The target is a YolD-like family protein from Staphylococcus.

Target sequence: MQHYPNNSKRFNQYIIDQNKITRPVLSDDQLAELNIRLHEALQYAQPVEVKFYNNGFVDSVRLTIYRIDAINYEIDGYVYNQQQRQKISIFDILDIVLLP

Starting minibinder sequence: DEEELRRLEISLFFEMVRFFRRRKASDEEIEKFKNIIRELVEELKELLEKKGMPPKEAYPEIREALRKKLKEIGFEDELELVLYYIIVIVLFQ

Folding the sequences together gives this model.
Amino acid sequence: MQHYPNNSKRFNQYIIDQNKITRPVLSDDQLAELNIRLHEALQYAQPVEVKFYNNGFVDSVRLTIYRIDAINYEIDGYVYNQQQRQKISIFDILDIVLLP
Amino acid sequence: DEEELRRLEISLFFEMVRFFRRRKASDEEIEKFKNIIRELVEELKELLEKKGMPPKEAYPEIREALRKKLKEIGFEDELELVLYYIIVIVLFQ
């Protein structure tokens, strides 16, 4: 379907807005699992895939986590195969999976 | 040892997350809390490192300052957890 600039952008934004979710709330068991995995990732400098809430959607990124910012409640990592740093709020983290 | 201190820091980090969840803290309340922690971490570092105050004198001073700030925002009942968190942050650095 041919998009007219103004109408197409408004329709697409409407569809995006209708599919947004709220930030999921993790259970105590899920938080305990994150605790264990974050400790292992930091102790062994092991790359991880982090699944996180991002402005209404769930995103993922592959990181090597090098520290925790205990004041700002963030994890700090280097993006896999890039010289780019990324910070993710712990309140947005949904899962951490250790990579081989 | 260093591994035990790191494990303690990570565990306290998640205890604070659980604390905010239990209180159903808003983003604004969490930000106020972050500011309080930041301010008192810096004050404790100054007392211990720059002024050379012994911990037995510095910790009660920080404890009283924290108590007042937590009372203002309704979190005084978590005083000991938060104080321990601040101390561990300063010691880990």

All structures and effects on binding are computed rather than measured, with each outcome reflecting how a predicted interface scores.

The first mutant carries the binder replacements F20R and R21Q. It is superior to the starting design by the score, and both are carried forward. R20 keeps the contact with target F91 and adds target R23, despite their like charges. Q21 gives up a salt bridge to target D28 but still rests on target V25 and hydrogen bonds to the L26 backbone. Binder I10 gains target N35 and L38, and binder S11 a hydrogen bond to N35, so the first helix may simply sit better.

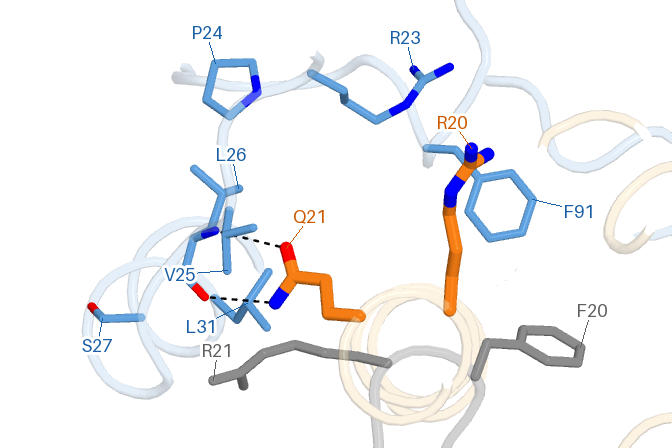
Binder F20R and R21Q near target R23, V25, L26 and F91, with old side chains gray, new ones orange and target residues blue. Only one of the repeated predictions is pictured each time, with dashes for its possible hydrogen bonds; the description keeps to bonds found in a majority of the models.

Next come I10H, D27E and I30F, together far inferior by the score to the best design so far. H10 hydrogen bonds to target H39 but loses the isoleucine's packing on target N35 and L38. E27 lacks the salt bridge that D27 makes with target R23, while F30 still meets target F91. Either loss could contribute.

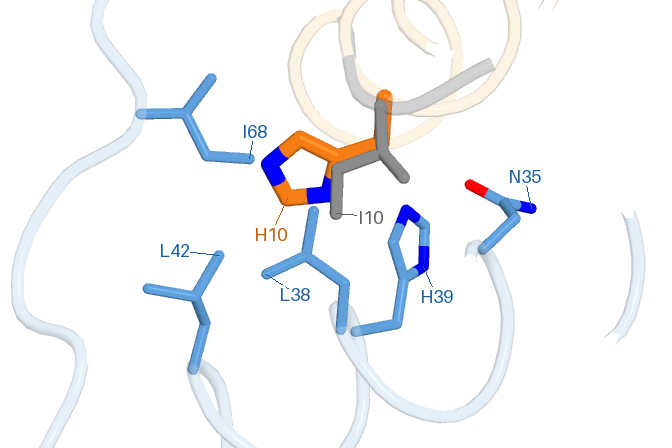
Binder I10H beside target N35, L38, H39 and I68.

With R6I, E9A and Q21D, the mutant is inferior by a wide margin. Beforehand, binder R6 lies against target H39, E9 grazes target I68 and A70, and Q21 holds target V25 and L26. The mutant cannot be placed reliably on the target, so no new contacts explain the drop.

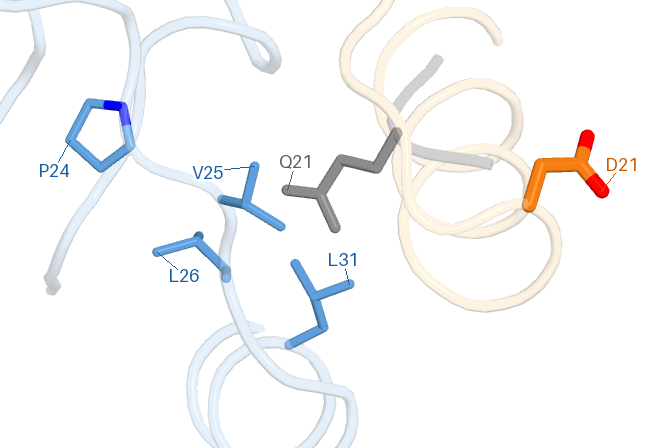
Binder Q21D, laid onto the earlier design's pose, near target P24, V25 and L26.

The pair R6Y and D27F is inferior by the score. Neither ring finds a steady partner, whereas R6 meets target H39 and D27 pairs with target R23. Added bulk apparently does not compensate, and phenylalanine has no charge to offer the arginine.

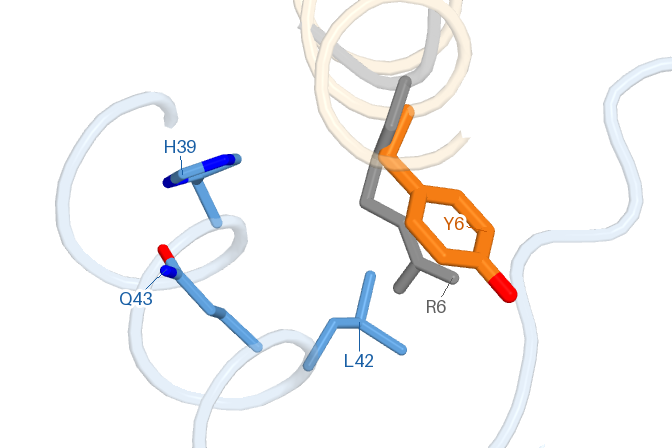
Binder R6Y near target H39, L42 and Q43.

Combining F13P with I89D gives a far inferior score. F13 covers target I68, A70 and I90, while P13 reaches only target L38. D89 stays on target I71 but leaves A70. Proline tends to disrupt helices and aspartate suits a nonpolar patch poorly, so either could be costly.

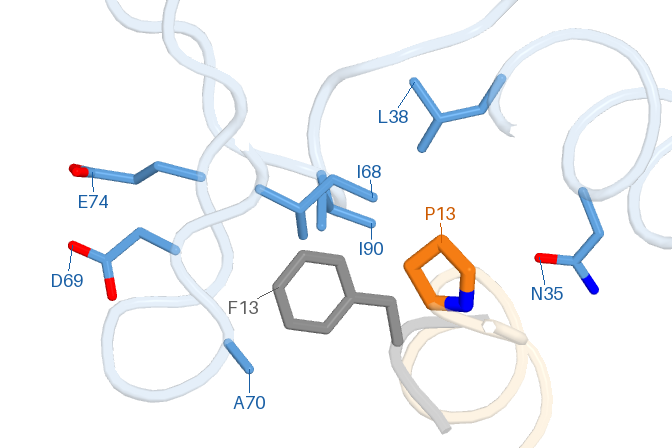
Binder F13P among target L38, I68, A70 and I90.

F14L with M16L is inferior by the score. L14 retains target L34 and N35 but falls short of L38, which the phenylalanine reaches. L16 keeps target F91 and adds Y73, a gain that may not offset the thinner packing at position 14.

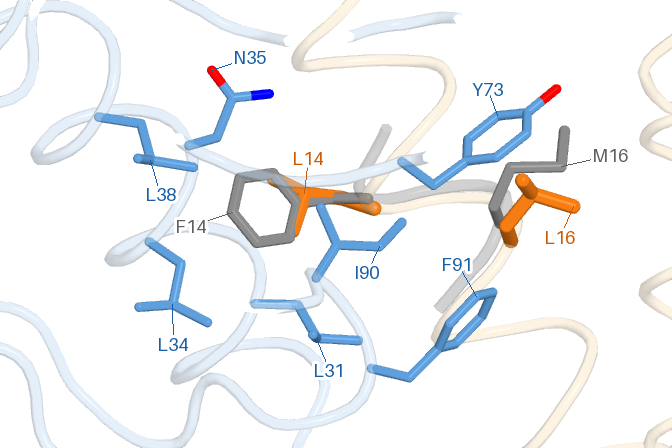
Binder F14L and M16L near target L34, N35, L38, Y73 and F91.

K34R and R38E, both in the binder's second helix, are together superior by the score and join the best design so far. Where K34 lies on target Y73 and F91, R34 packs against target N72 and Y73, hydrogen bonds to N72, and bonds through its own backbone to Y73. E38 settles against target I71, which R38 only brushes. Binder I30 gains target Y73 too, suggesting a closer fit of this helix.

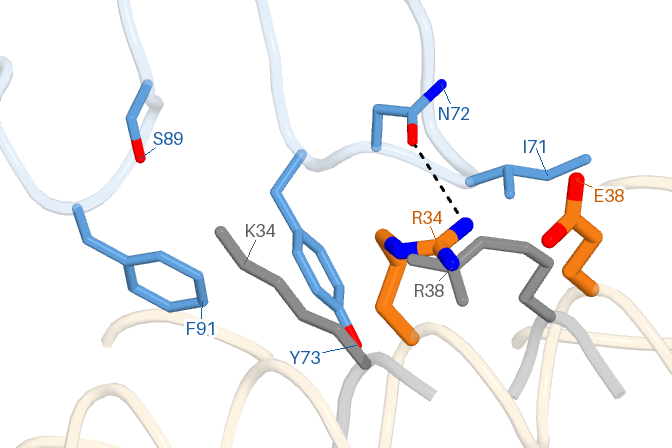
Binder K34R and R38E beside target I71, N72 and Y73.

The mutant with F13Y and Q21A is far inferior by the score. F13 sits in a largely nonpolar pocket of target L38, I68, A70, Y73, E74, I75 and I90. Y13 keeps only I68, Y73 and I90, perhaps because its hydroxyl is hard to bury. A21 loses the hydrogen bond to target L26 and hardly reaches V25, and binder R34 loses its hydrogen bonds as well.

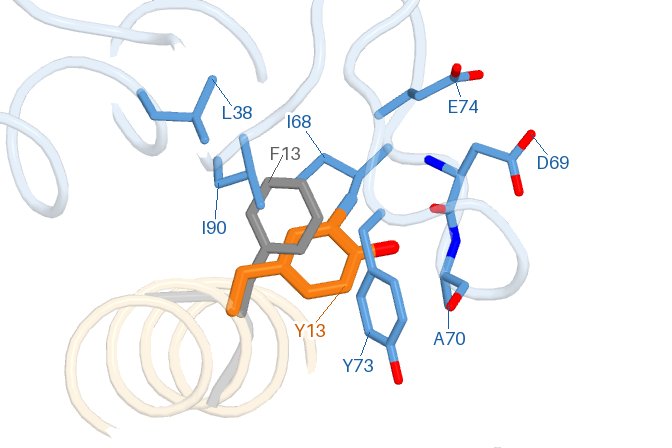
Binder F13Y among target L38, I68, A70, Y73 and I90.

R6Y, R18Q and I89T together also score as far inferior. Position 6 remains marginal, now skimming target I68. Q18 stays on target L31 but turns a salt bridge with target D28 into a hydrogen bond, and T89, in the fourth helix, lets go of target A70 and I71. Lost charge pairing and lost nonpolar packing may both matter.

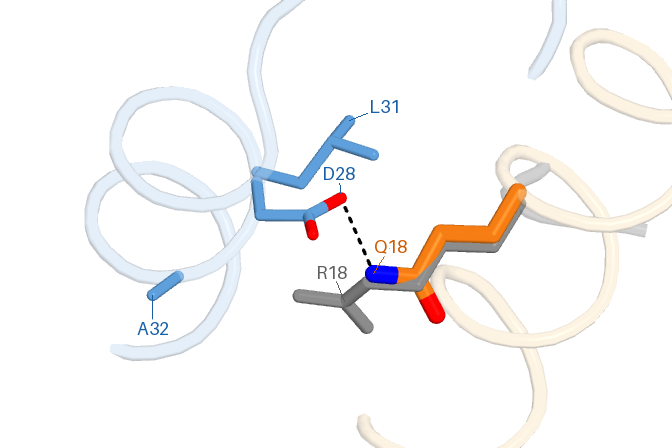
Binder R18Q near target D28, L31 and A32.

The combination S11F, F13L and E46D is superior by the score and becomes the best design so far. F11 gives up the hydrogen bond to target N35, L13 retains only target I68 and I90 from the pocket, and position 46 has no steady target partner either way. Binder E9 gains target A70, but the contacts do not really explain the improvement.

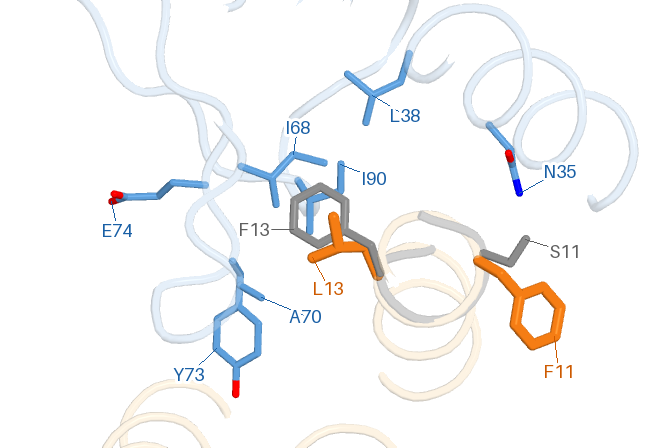
Binder F13L and S11F near target N35, I68 and I90.

Adding I30V and Y85F leaves the design inferior by the score. V30 still touches target Y73 and F91. F85 keeps its ring on target A70 and Y73 but lacks the hydroxyl that bonds to the A70 backbone, a plausible cost, though the two replacements are not separated.

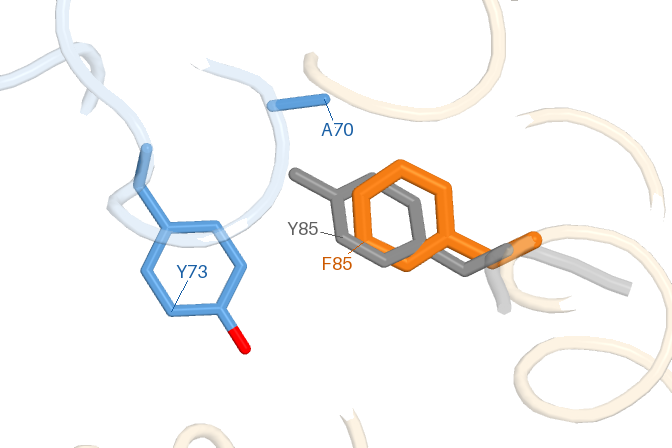
Binder Y85F against target A70 and Y73.

By the score, F14M with R18N is inferior. M14 holds target L34, N35 and I90 but misses L38, as leucine does here. N18 remains on target L31 without the salt bridge to D28. Both losses echo earlier mutants, suggesting that the ring and the positive charge are useful.

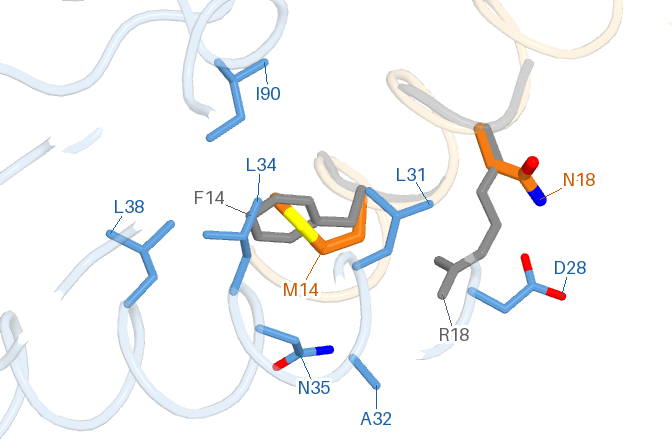
Binder F14M and R18N near target D28, L31, L34 and L38.

R6E, F11S and F92A together score about level with the best design so far and are not kept. S11 recovers its hydrogen bond to target N35, E6 only grazes target L42, and position 92 has no steady contact before or after. These positions seem tolerant, which points toward F13L rather than S11F in the earlier gain, without isolating it.

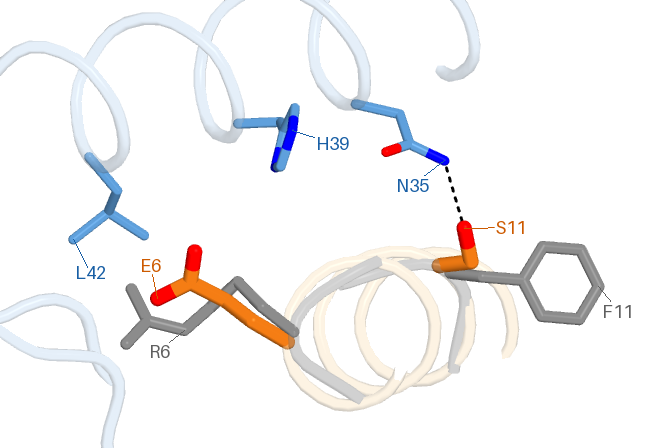
Binder R6E and F11S near target N35, H39 and L42.

I30V paired with Y59E is far inferior by the score. V30 keeps target F91 but this time loses Y73. Position 59, in the third helix, has no steady target contact in either form, so any effect there may act through the binder's own fold.

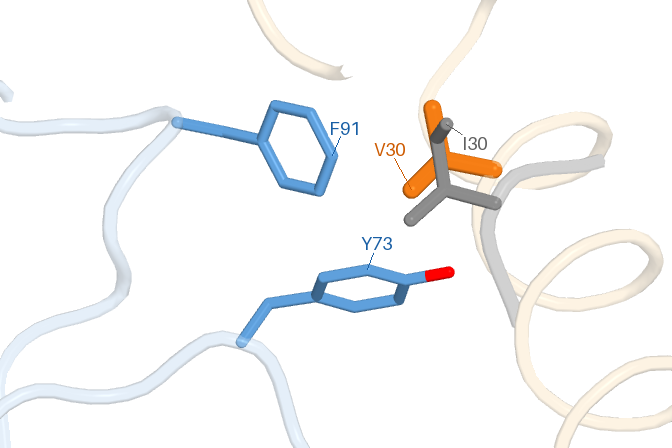
Binder I30V beside target Y73 and F91.

The replacements R20K and R34K make a mutant inferior by the score. K20, like the arginine, lies on target F91 close to R23. K34 still meets target N72 and Y73, but its backbone bond to Y73 is gone, as is binder I37's contact with that ring. Charge is unchanged, so side chain shape probably matters.

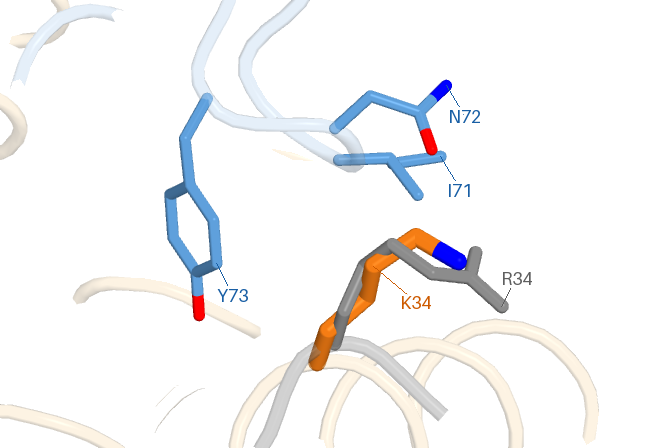
Binder R34K near target I71, N72 and Y73.

With L13E and R34N, the score is far inferior. L13 contacts target I68 and I90, and R34 target N72 and Y73, but the mutant has no dependable placement to compare. Putting a charge into the nonpolar pocket is one likely problem.

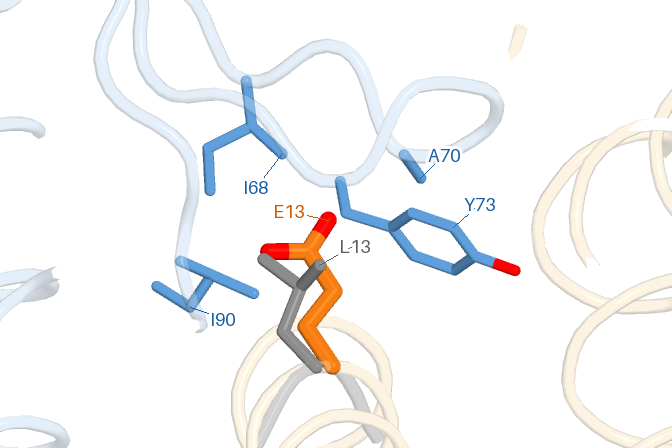
Binder L13E, laid onto the earlier design's pose, among target I68, A70, Y73 and I90.

F14Y with I89K is likewise far inferior by the score. Y14 trades target L38 for L31, and K89 loses target A70 and I71. Binder D27's salt bridge to target R23 also disappears. Both replacements add polarity against nonpolar surface, which may account for the drop.

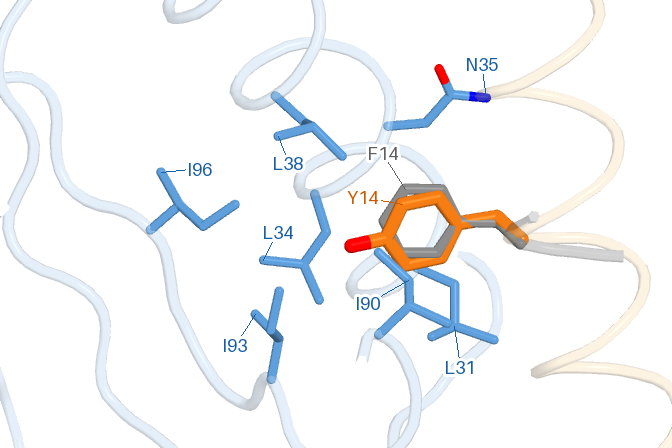
Binder F14Y among target L31, L34, N35, L38 and I90.

The best design overall carries S11F, F13L, F20R, R21Q, K34R, R38E and E46D. It is far superior to the start by the score, and its interface is predicted with confidence.

Final minibinder sequence: DEEELRRLEIFLLFEMVRFRQRRKASDEEIEKFRNIIEELVEELKDLLEKKGMPPKEAYPEIREALRKKLKEIGFEDELELVLYYIIVIVLFQ

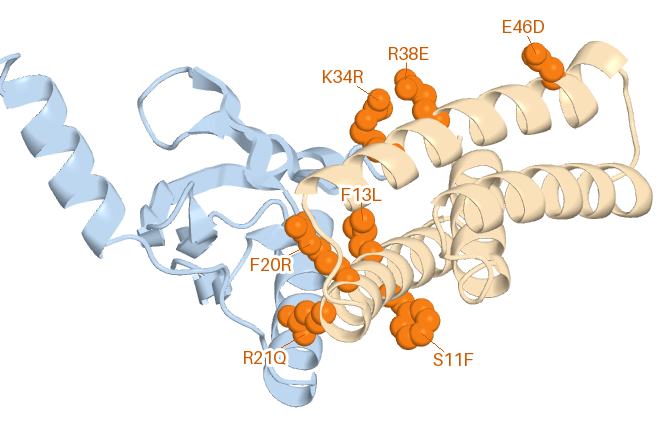
The final complex, with the target pale blue, the binder pale orange and side chains that differ from the start as orange spheres.

The predictions favor a first helix that lays nonpolar I10, L13, F14 and V17 across target L31, L34, L38, I68, I90 and F91. At its edge they favor R18 paired with target D28, Q21 bonded to the target L26 backbone, R20 on target F91 and D27 paired with target R23. Around target residues 70 to 73 they favor I30, R34, E38, nonpolar I89, and Y85 with its hydroxyl. Since replacements always come in groups, each preference is an inference. The predictions argue against proline, charge or a hydroxyl at binder position 13, side chains at 10 or 14 that lose target L38, polar residues at 89, and giving up the polar contacts at 18, 21, 27, 34 and 85.